# Fitting a minibinder to a YadA family adhesin

The target, a YadA family autotransporter adhesin from Glaesserella parasuis: RIQNVAPGLISEQSTDAINGSQLYSLISQHKVQMGDIHNKINRNNKALRAGIAGSNAAAGLPQVYLPGKSMIAASAGTFKGQSALAVGYSRASDNGKLILKLQGNANTSGEMGGSVGVGYQW

The starting binder, 90 residues long: SKEELKKLMKEEQKHMRKGMKKVKKAAKEAKNPKAKKILEAILIILKFMDAVVEEIMKNEDDEENLEFIIEDYADDNEKVREILKELASQ

Predicted complex (target, then binder):
Amino acid sequence: RIQNVAPGLISEQSTDAINGSQLYSLISQHKVQMGDIHNKINRNNKALRAGIAGSNAAAGLPQVYLPGKSMIAASAGTFKGQSALAVGYSRASDNGKLILKLQGNANTSGEMGGSVGVGYQW
Amino acid sequence: SKEELKKLMKEEQKHMRKGMKKVKKAAKEAKNPKAKKILEAILIILKFMDAVVEEIMKNEDDEENLEFIIEDYADDNEKVREILKELASQ
């Protein structure tokens, strides 16, 4: 084993020897970074699943079906262990041909989303 | 035109707010604690939808104001999150 090596220069052009404490520091930093990345992946995965649950909830919203009427509706959705609640407002025109939908949703990851839609029927 | 769209959005906002008042009254009068929590969650989401519509009508291209509205509703979002977790456990 080679002992008593001063810290070497770490650079693209360096040909210095590296001691064990320099390598330990780099390995320790890498382990911390990998742990942080793992946690971010888990949090992002849960947030994406919750967002999909919100879309499922929005897709399940009933809409108004009578001319000239308005509806407030709610729907629940789930996806891979996450849940969401959607709330919709819809209105049919007086002749029933135009439908307007507005929705908002919230999920178990604390996020909200929404959409607006318009339809014409004949 | 943008002005015609804003006028239509204002009209629909009036109708939605009428529905919001009915939901608020139902939440106050609800005797079932589970039904009351569901109605409160619905009202919170409706208030968020109203705030987003209002901001869009004022500042059509101001994305940063929409982000601040979302942040201002963070405590309300947590209340809804807690209700959803309670309901999912049943």
């Amino acid at each position: 084993r080679i002992q008593n090596v001063a810290p070497g220069l770490i650079s693209e052009q360096s040909t210095d020897a590296i001691n064990g404490s320099q390598l330990y520091s780099l390995i320790s930093q890498h382990k911390v970074q990998m742990g942080d990345i793992h946690n971010k992946i888990n949090r992002n995965n849960k947030a994406l699943r919750a967002g999909i649950a919100g879309s499922n909830a929005a897709a399940g919203l009933p809409q108004v079906y009578l001319p000239g009427k308005s509806m407030i509706a709610a729907s629940a959705g789930t996806f891979k262990g996450q849940s969401a609640l959607a709330v919709g407002y819809s209105r049919a025109s007086d002749n029933g041909k135009l439908i307007l939908k507005l929705q908002g949703n919230a999920n178990t990851s604390g996020e909200m989303g929404g959409s607006v839609g318009v339809g014409y029927q004949w | 035109s943008k002005e015609e769209l804003k006028k239509l959005m204002k009209e629909e906002q009036k109708h939605m707010r009428k529905g919001m008042k009915k939901v608020k009254k139902a939440a106050k009068e609800a005797k079932n604690p589970k039904a009351k929590k569901i109605l409160e969650a619905i009202l919170i989401i409706l208030k968020f939808m109203d705030a987003v519509v209002e901001e869009i009508m004022k500042n059509e291209d101001d994305e940063e104001n929409l982000e601040f509205i979302i942040e201002d509703y963070a405590d309300d979002n947590e209340k809804v999150r807690e209700i959803l977790k309670e309901l999912a456990s049943q």

The site is a largely hydrophobic face of beta strands. Binder helix 1 meets target Tyr89 and Arg91, helix 2 covers target Val87 and Gly104, and helix 3 reaches target Met112 and the loop at target Thr108.

The structures and binding effects described here may be plausible, but all are computed rather than measured. Each variant is compared with the parent, the best design so far. Residues belong to the binder unless marked as the target's.

## The two flanking helices

Is the F48M, V80T, L84F, K85R variant a better binder than the parent? No, it is predicted to be poorer. In the parent, Phe48 meets target Met112, Val80 meets target Ala106, and Leu84 and Lys85 rest against target Leu85, Asn107 and Thr108. The variant cannot be placed reliably, so its contacts are unknown.

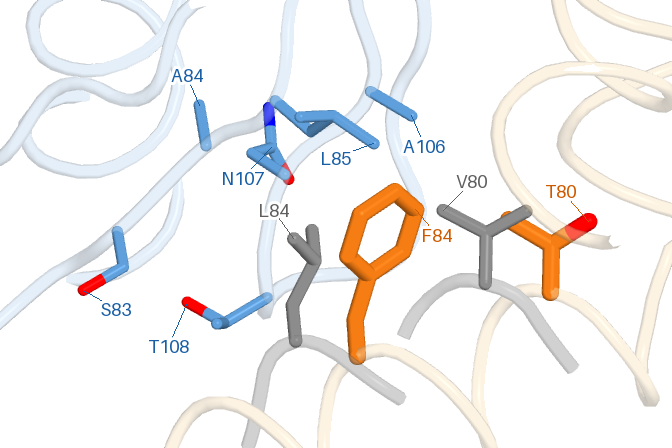
L84F and V80T near target Leu85, Ala106 and Asn107, with old side chains gray, new ones orange and target residues blue. These views use one predicted model apiece and draw its polar contacts as dashes; the discussion ignores those that don't recur across predictions.

Say we engineer in E12N and N77A: gain, loss or no real change? A predicted gain, and this becomes the parent. Asn12 gives up the salt bridge from Glu12 to target Arg91, but still touches that residue and has a backbone hydrogen bond to target Tyr89. Ala77 keeps the contact with target Met112, whose greasy side chain may prefer a methyl group to an amide.

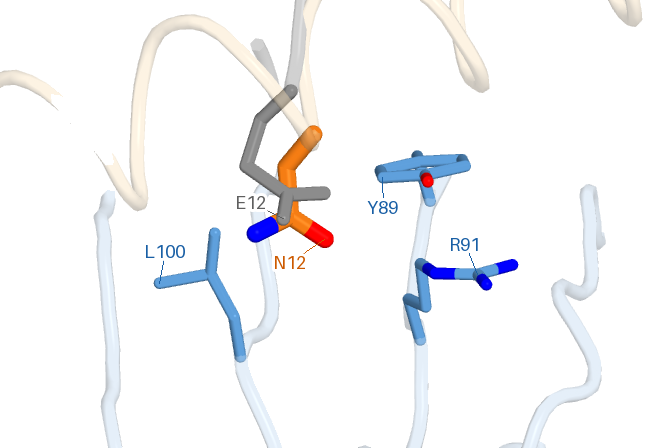
E12N beside target Tyr89, Arg91 and Leu100.

Would you expect K7R with V52I to loosen the binder's hold? No, the modelled hold is about the same, and the parent stays. Both mutations are conservative, and neither position keeps in contact with the target before or after.

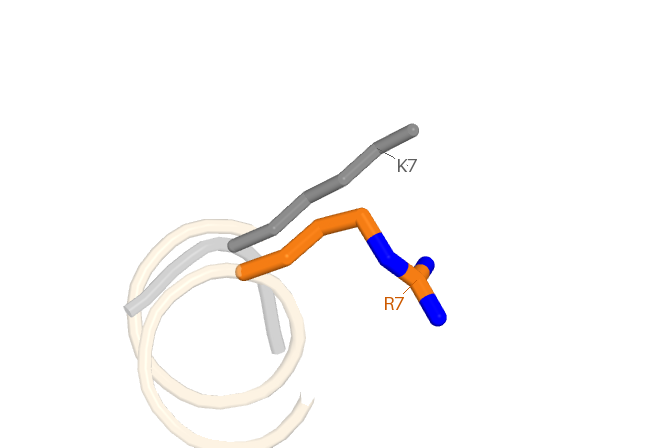
K7R, with no target residue near enough to draw.

Does N12E with M16L make a better binder? No, a poorer one, by prediction. Glu12 restores the salt bridge to target Arg91, while Leu16 touches target Tyr89 but lacks methionine's reach to target Leu102. Adding a charge pair evidently does not guarantee a gain.

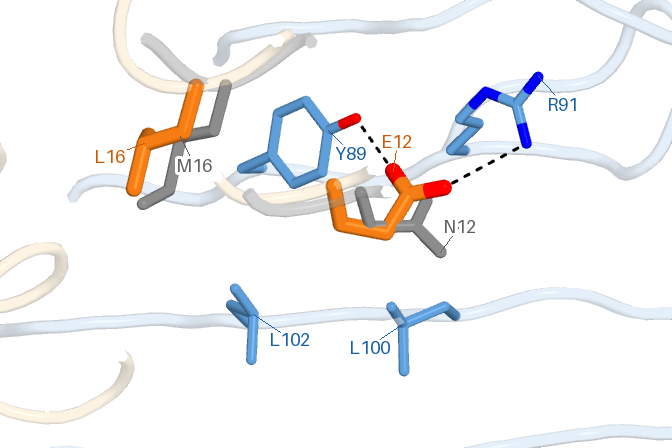
N12E and M16L among target Tyr89, Arg91, Leu100 and Leu102.

Suppose we introduce L8K, D76G, A77S and R81V: does binding gain, lose or hold steady? The computed loss is large, with no dependable bound structure. The parent's Arg81 hydrogen-bonds to the backbone of target Thr108, which a valine side chain cannot do. Glycine and serine may also weaken helix 3 beside target Met112.

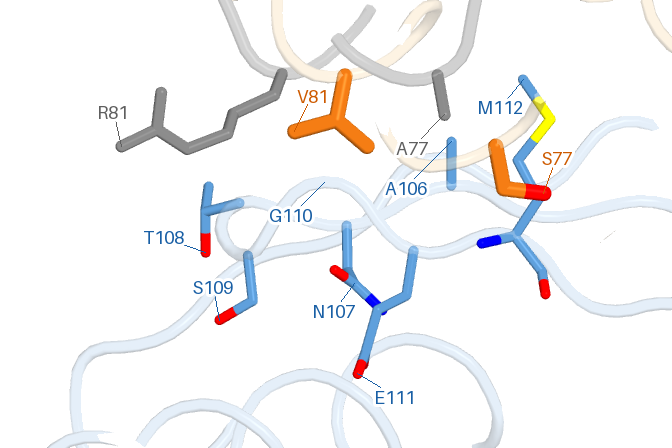
R81V and A77S, laid onto the parent's pose, near target Thr108, Gly110 and Met112.

Should M16L with V52I loosen the hold? No, it is predicted to be essentially unchanged, and neither is kept. Leu16 again loses target Leu102, Asn12 loses its backbone hydrogen bond, and position 52 still makes no lasting contact. Since leucine is tolerated here, N12E is the likelier cause of the loss when paired with M16L.

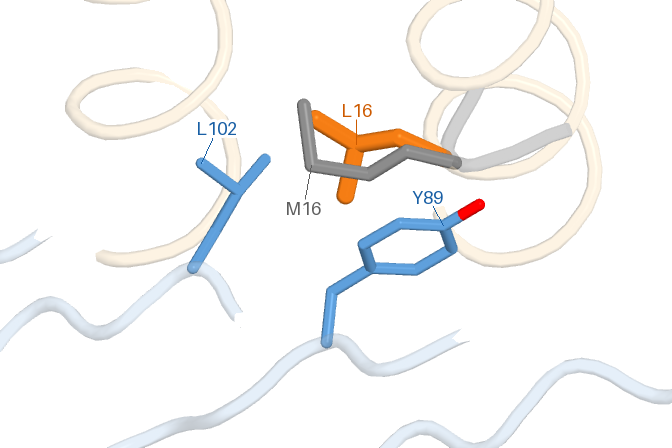
M16L beside target Tyr89 and Leu102.

## The central strands and the target Met112 patch

Is the N12Y, H15L, M49Y, A77Y version better than the parent? No, it is predicted to be far poorer. The parent's Met49 lies across target Val87, Leu102, Gln103 and Gly104, and Ala77 sits against target Met112. Three new tyrosines may crowd the interface, though the variant's placement is too uncertain to tell.

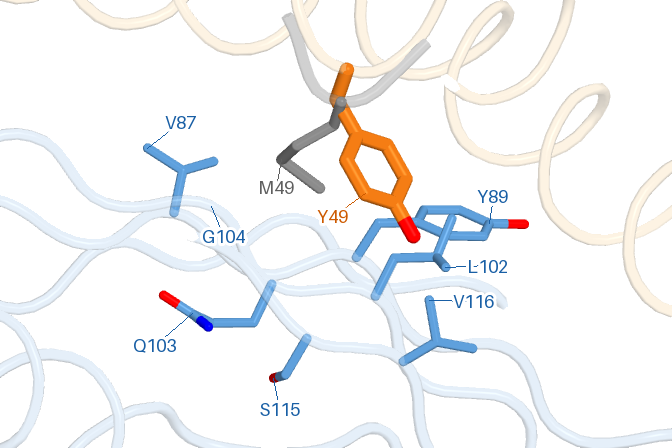
M49Y, laid onto the parent's pose, over target Val87, Leu102 and Gly104.

Say we make E4A and I70Y: gain, loss or neither? A computed gain, and both are carried forward. Position 4 stays off the interface, but Tyr70 grazes target Met112 and Gly113, where isoleucine had no stable contact. Leu8 also picks up target Leu100, and His15 target Tyr89. The larger ring may extend the interface, although neither mutation is tested alone.

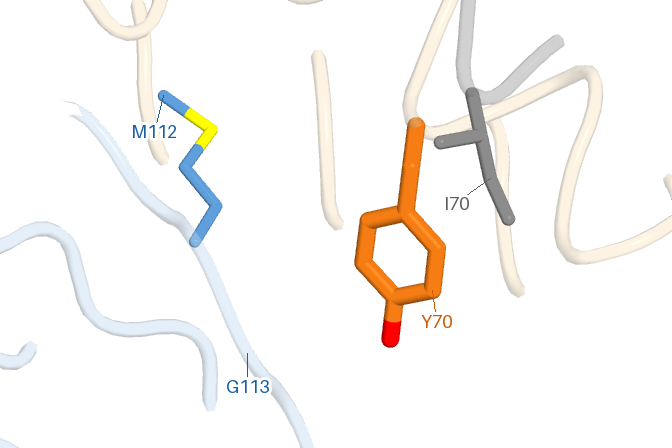
I70Y beside target Met112 and Gly113.

Would you expect M49L, A77S, V80I and R81Y to weaken the grip? Yes, the predicted grip weakens sharply, and no trustworthy arrangement emerges. Branched leucine may fit less well than flexible Met49 over the flat patch at target Gly88 and Gly104. The other mutations alter side chains that meet target Met112, Ala106 and Thr108, so the blame cannot be assigned.

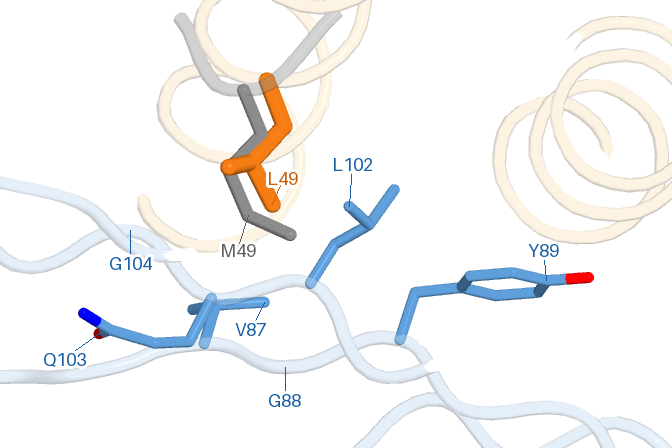
M49L over target Val87, Gly88, Leu102 and Gly104.

Does I42F with Y70R improve on the parent? No, it is expected to bind far more poorly. Ile42 nestles against target Ala74 and Val87, where phenylalanine may be too bulky, and Y70R replaces the ring beside target Met112 with a charge. Both explanations are tentative, since the new contacts are unresolved.

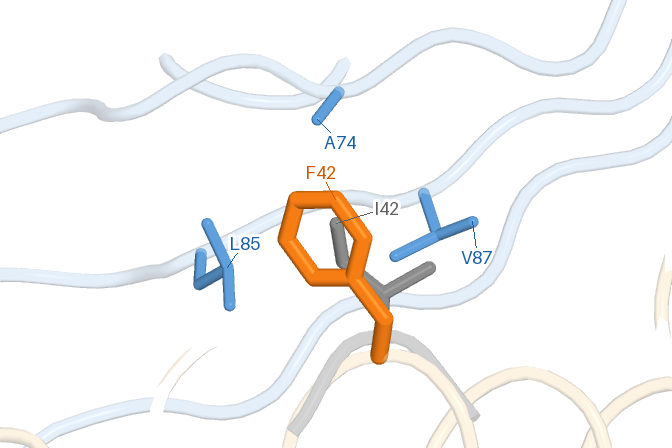
I42F near target Ala74, Leu85 and Val87.

## The loop and the outer contacts

If we build in M16I, D76N, R81E and L84M, is that a gain, a loss or neither? A large predicted loss, without a credible bound position. In the parent, Arg81 lies along target Thr108, Ser109 and Gly110, and Leu84 meets target Ala84, Asn107 and Thr108. Glutamate cannot donate arginine's hydrogen bond, which is one possible cause among several.

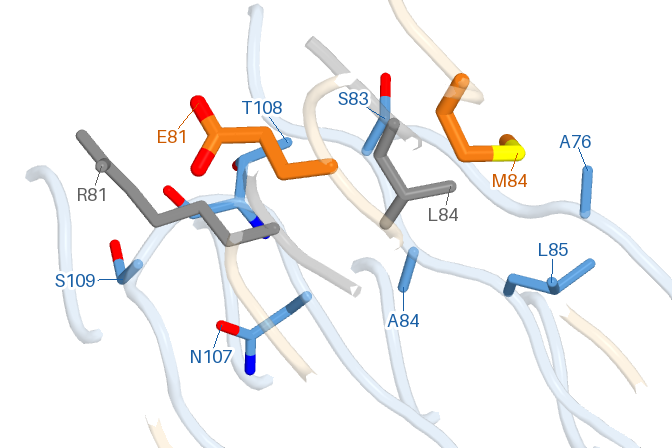
L84M and R81E near target Ala84, Asn107, Thr108 and Ser109.

Would H15Q with G19I loosen the hold? Yes, the modelled hold loosens. Gln15 keeps histidine's contact with target Tyr89 but loses target Arg91, and Ile19 only brushes target Ile72 and Tyr89. Asn12 loses its hydrogen bonds to target Tyr89, and Ile42 leaves target Ala74. New contacts from Leu5, Leu8 and Met9 apparently do not compensate.

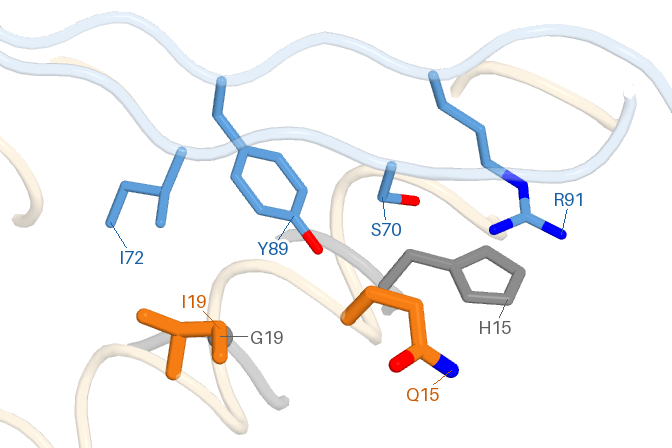
H15Q and G19I beside target Ile72, Tyr89 and Arg91.

Is the N12Y, I45L, F48S, R81T variant the better binder? No, it is computed to be much poorer. In the parent, Ile45 covers target Leu85, Val87, Gly104 and Ala106, Phe48 covers target Met112 and Gly113, and Asn12 and Arg81 supply hydrogen bonds. Disturbing the centre and both flanks together may explain why the variant has no well-defined placement.

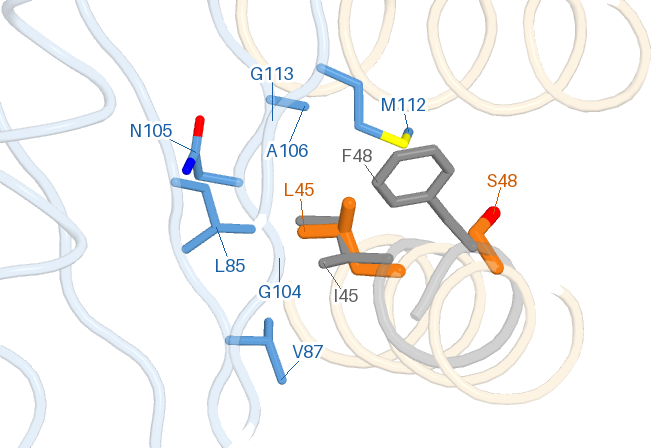
I45L and F48S near target Leu85, Val87, Ala106 and Met112.

Say we combine M16L, I44L, Y73H and R81K: gain, loss or no real change? A predicted gain, making this the parent. His73 newly skims target Met112, which Leu44 touches as lightly as isoleucine does. Leu16 loses target Leu102, while Lys81 stays on target Thr108 and Gly110 without arginine's hydrogen bond. These contacts do not explain the improvement.

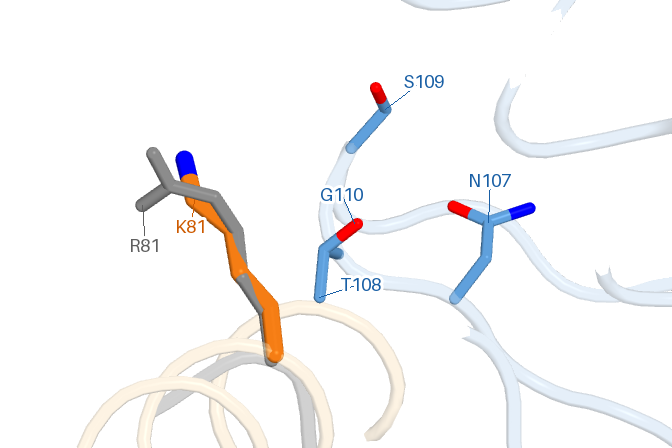
R81K beside target Thr108, Ser109 and Gly110.

Would you expect I38L and E78Q to slacken the hold? No, the computed hold is on par, so the parent stays. Leu38 adds a hydrophobic contact with target Leu85, to no evident benefit, and position 78 only grazes target Gly110, charged or not.

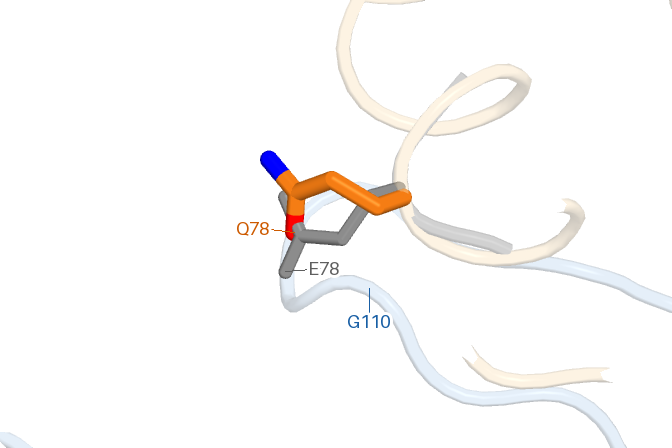
E78Q near target Gly110.

Does H15E with F48L give a better binder? No, it is predicted to be far poorer. Glu15 loses contact with target Arg91 despite their opposite charges, and Leu48 keeps target Met112 but loses target Gly113. The backbone hydrogen bond of Asn12 also goes, as does Leu46's contact with target Ile72. The original rings may cover these strands better.

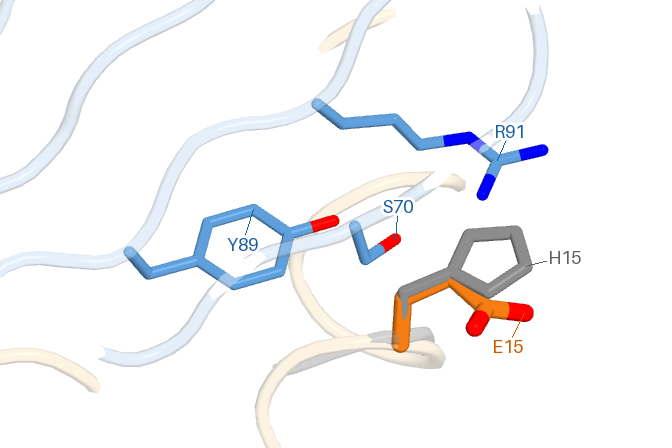
H15E beside target Ser70, Tyr89 and Arg91.

## The whole interface

The best design overall: SKEALKKLMKENQKHLRKGMKKVKKAAKEAKNPKAKKILEAILLILKFMDAVVEEIMKNEDDEENLEFIYEDHADDAEKVKEILKELASQ

It carries E4A, E12N, M16L, I44L, I70Y, Y73H, N77A and R81K, and is predicted to bind far better than the starting design.

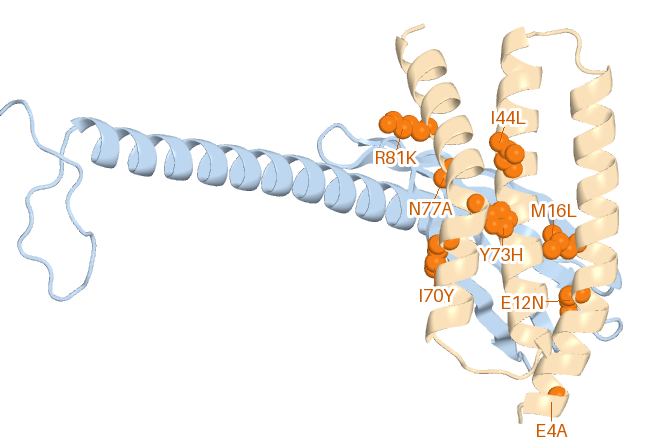
The final complex, with the target pale blue, the binder pale orange and side chains that differ from the start as orange spheres.

The predictions favor a hydrophobic centre on helix 2: Ile42, Ile45, Leu46 and flexible Met49 around target Val87, with aromatic Phe48 over target Met112 and Gly113. On helix 1, they favor neutral Asn12 and the His15 ring around target Tyr89 and Arg91, with methionine or leucine at 16. On helix 3, they favor Tyr70 and small Ala77 beside target Met112, nonpolar Val80 and Leu84, and a long, positive side chain at 81 against the target loop.

They disfavor glutamate at 12 or 15, bulky rings at 42 or 49, and removing the ring at 48 or the positive charge at 81. Because every variant combines mutations, each of these preferences remains an inference.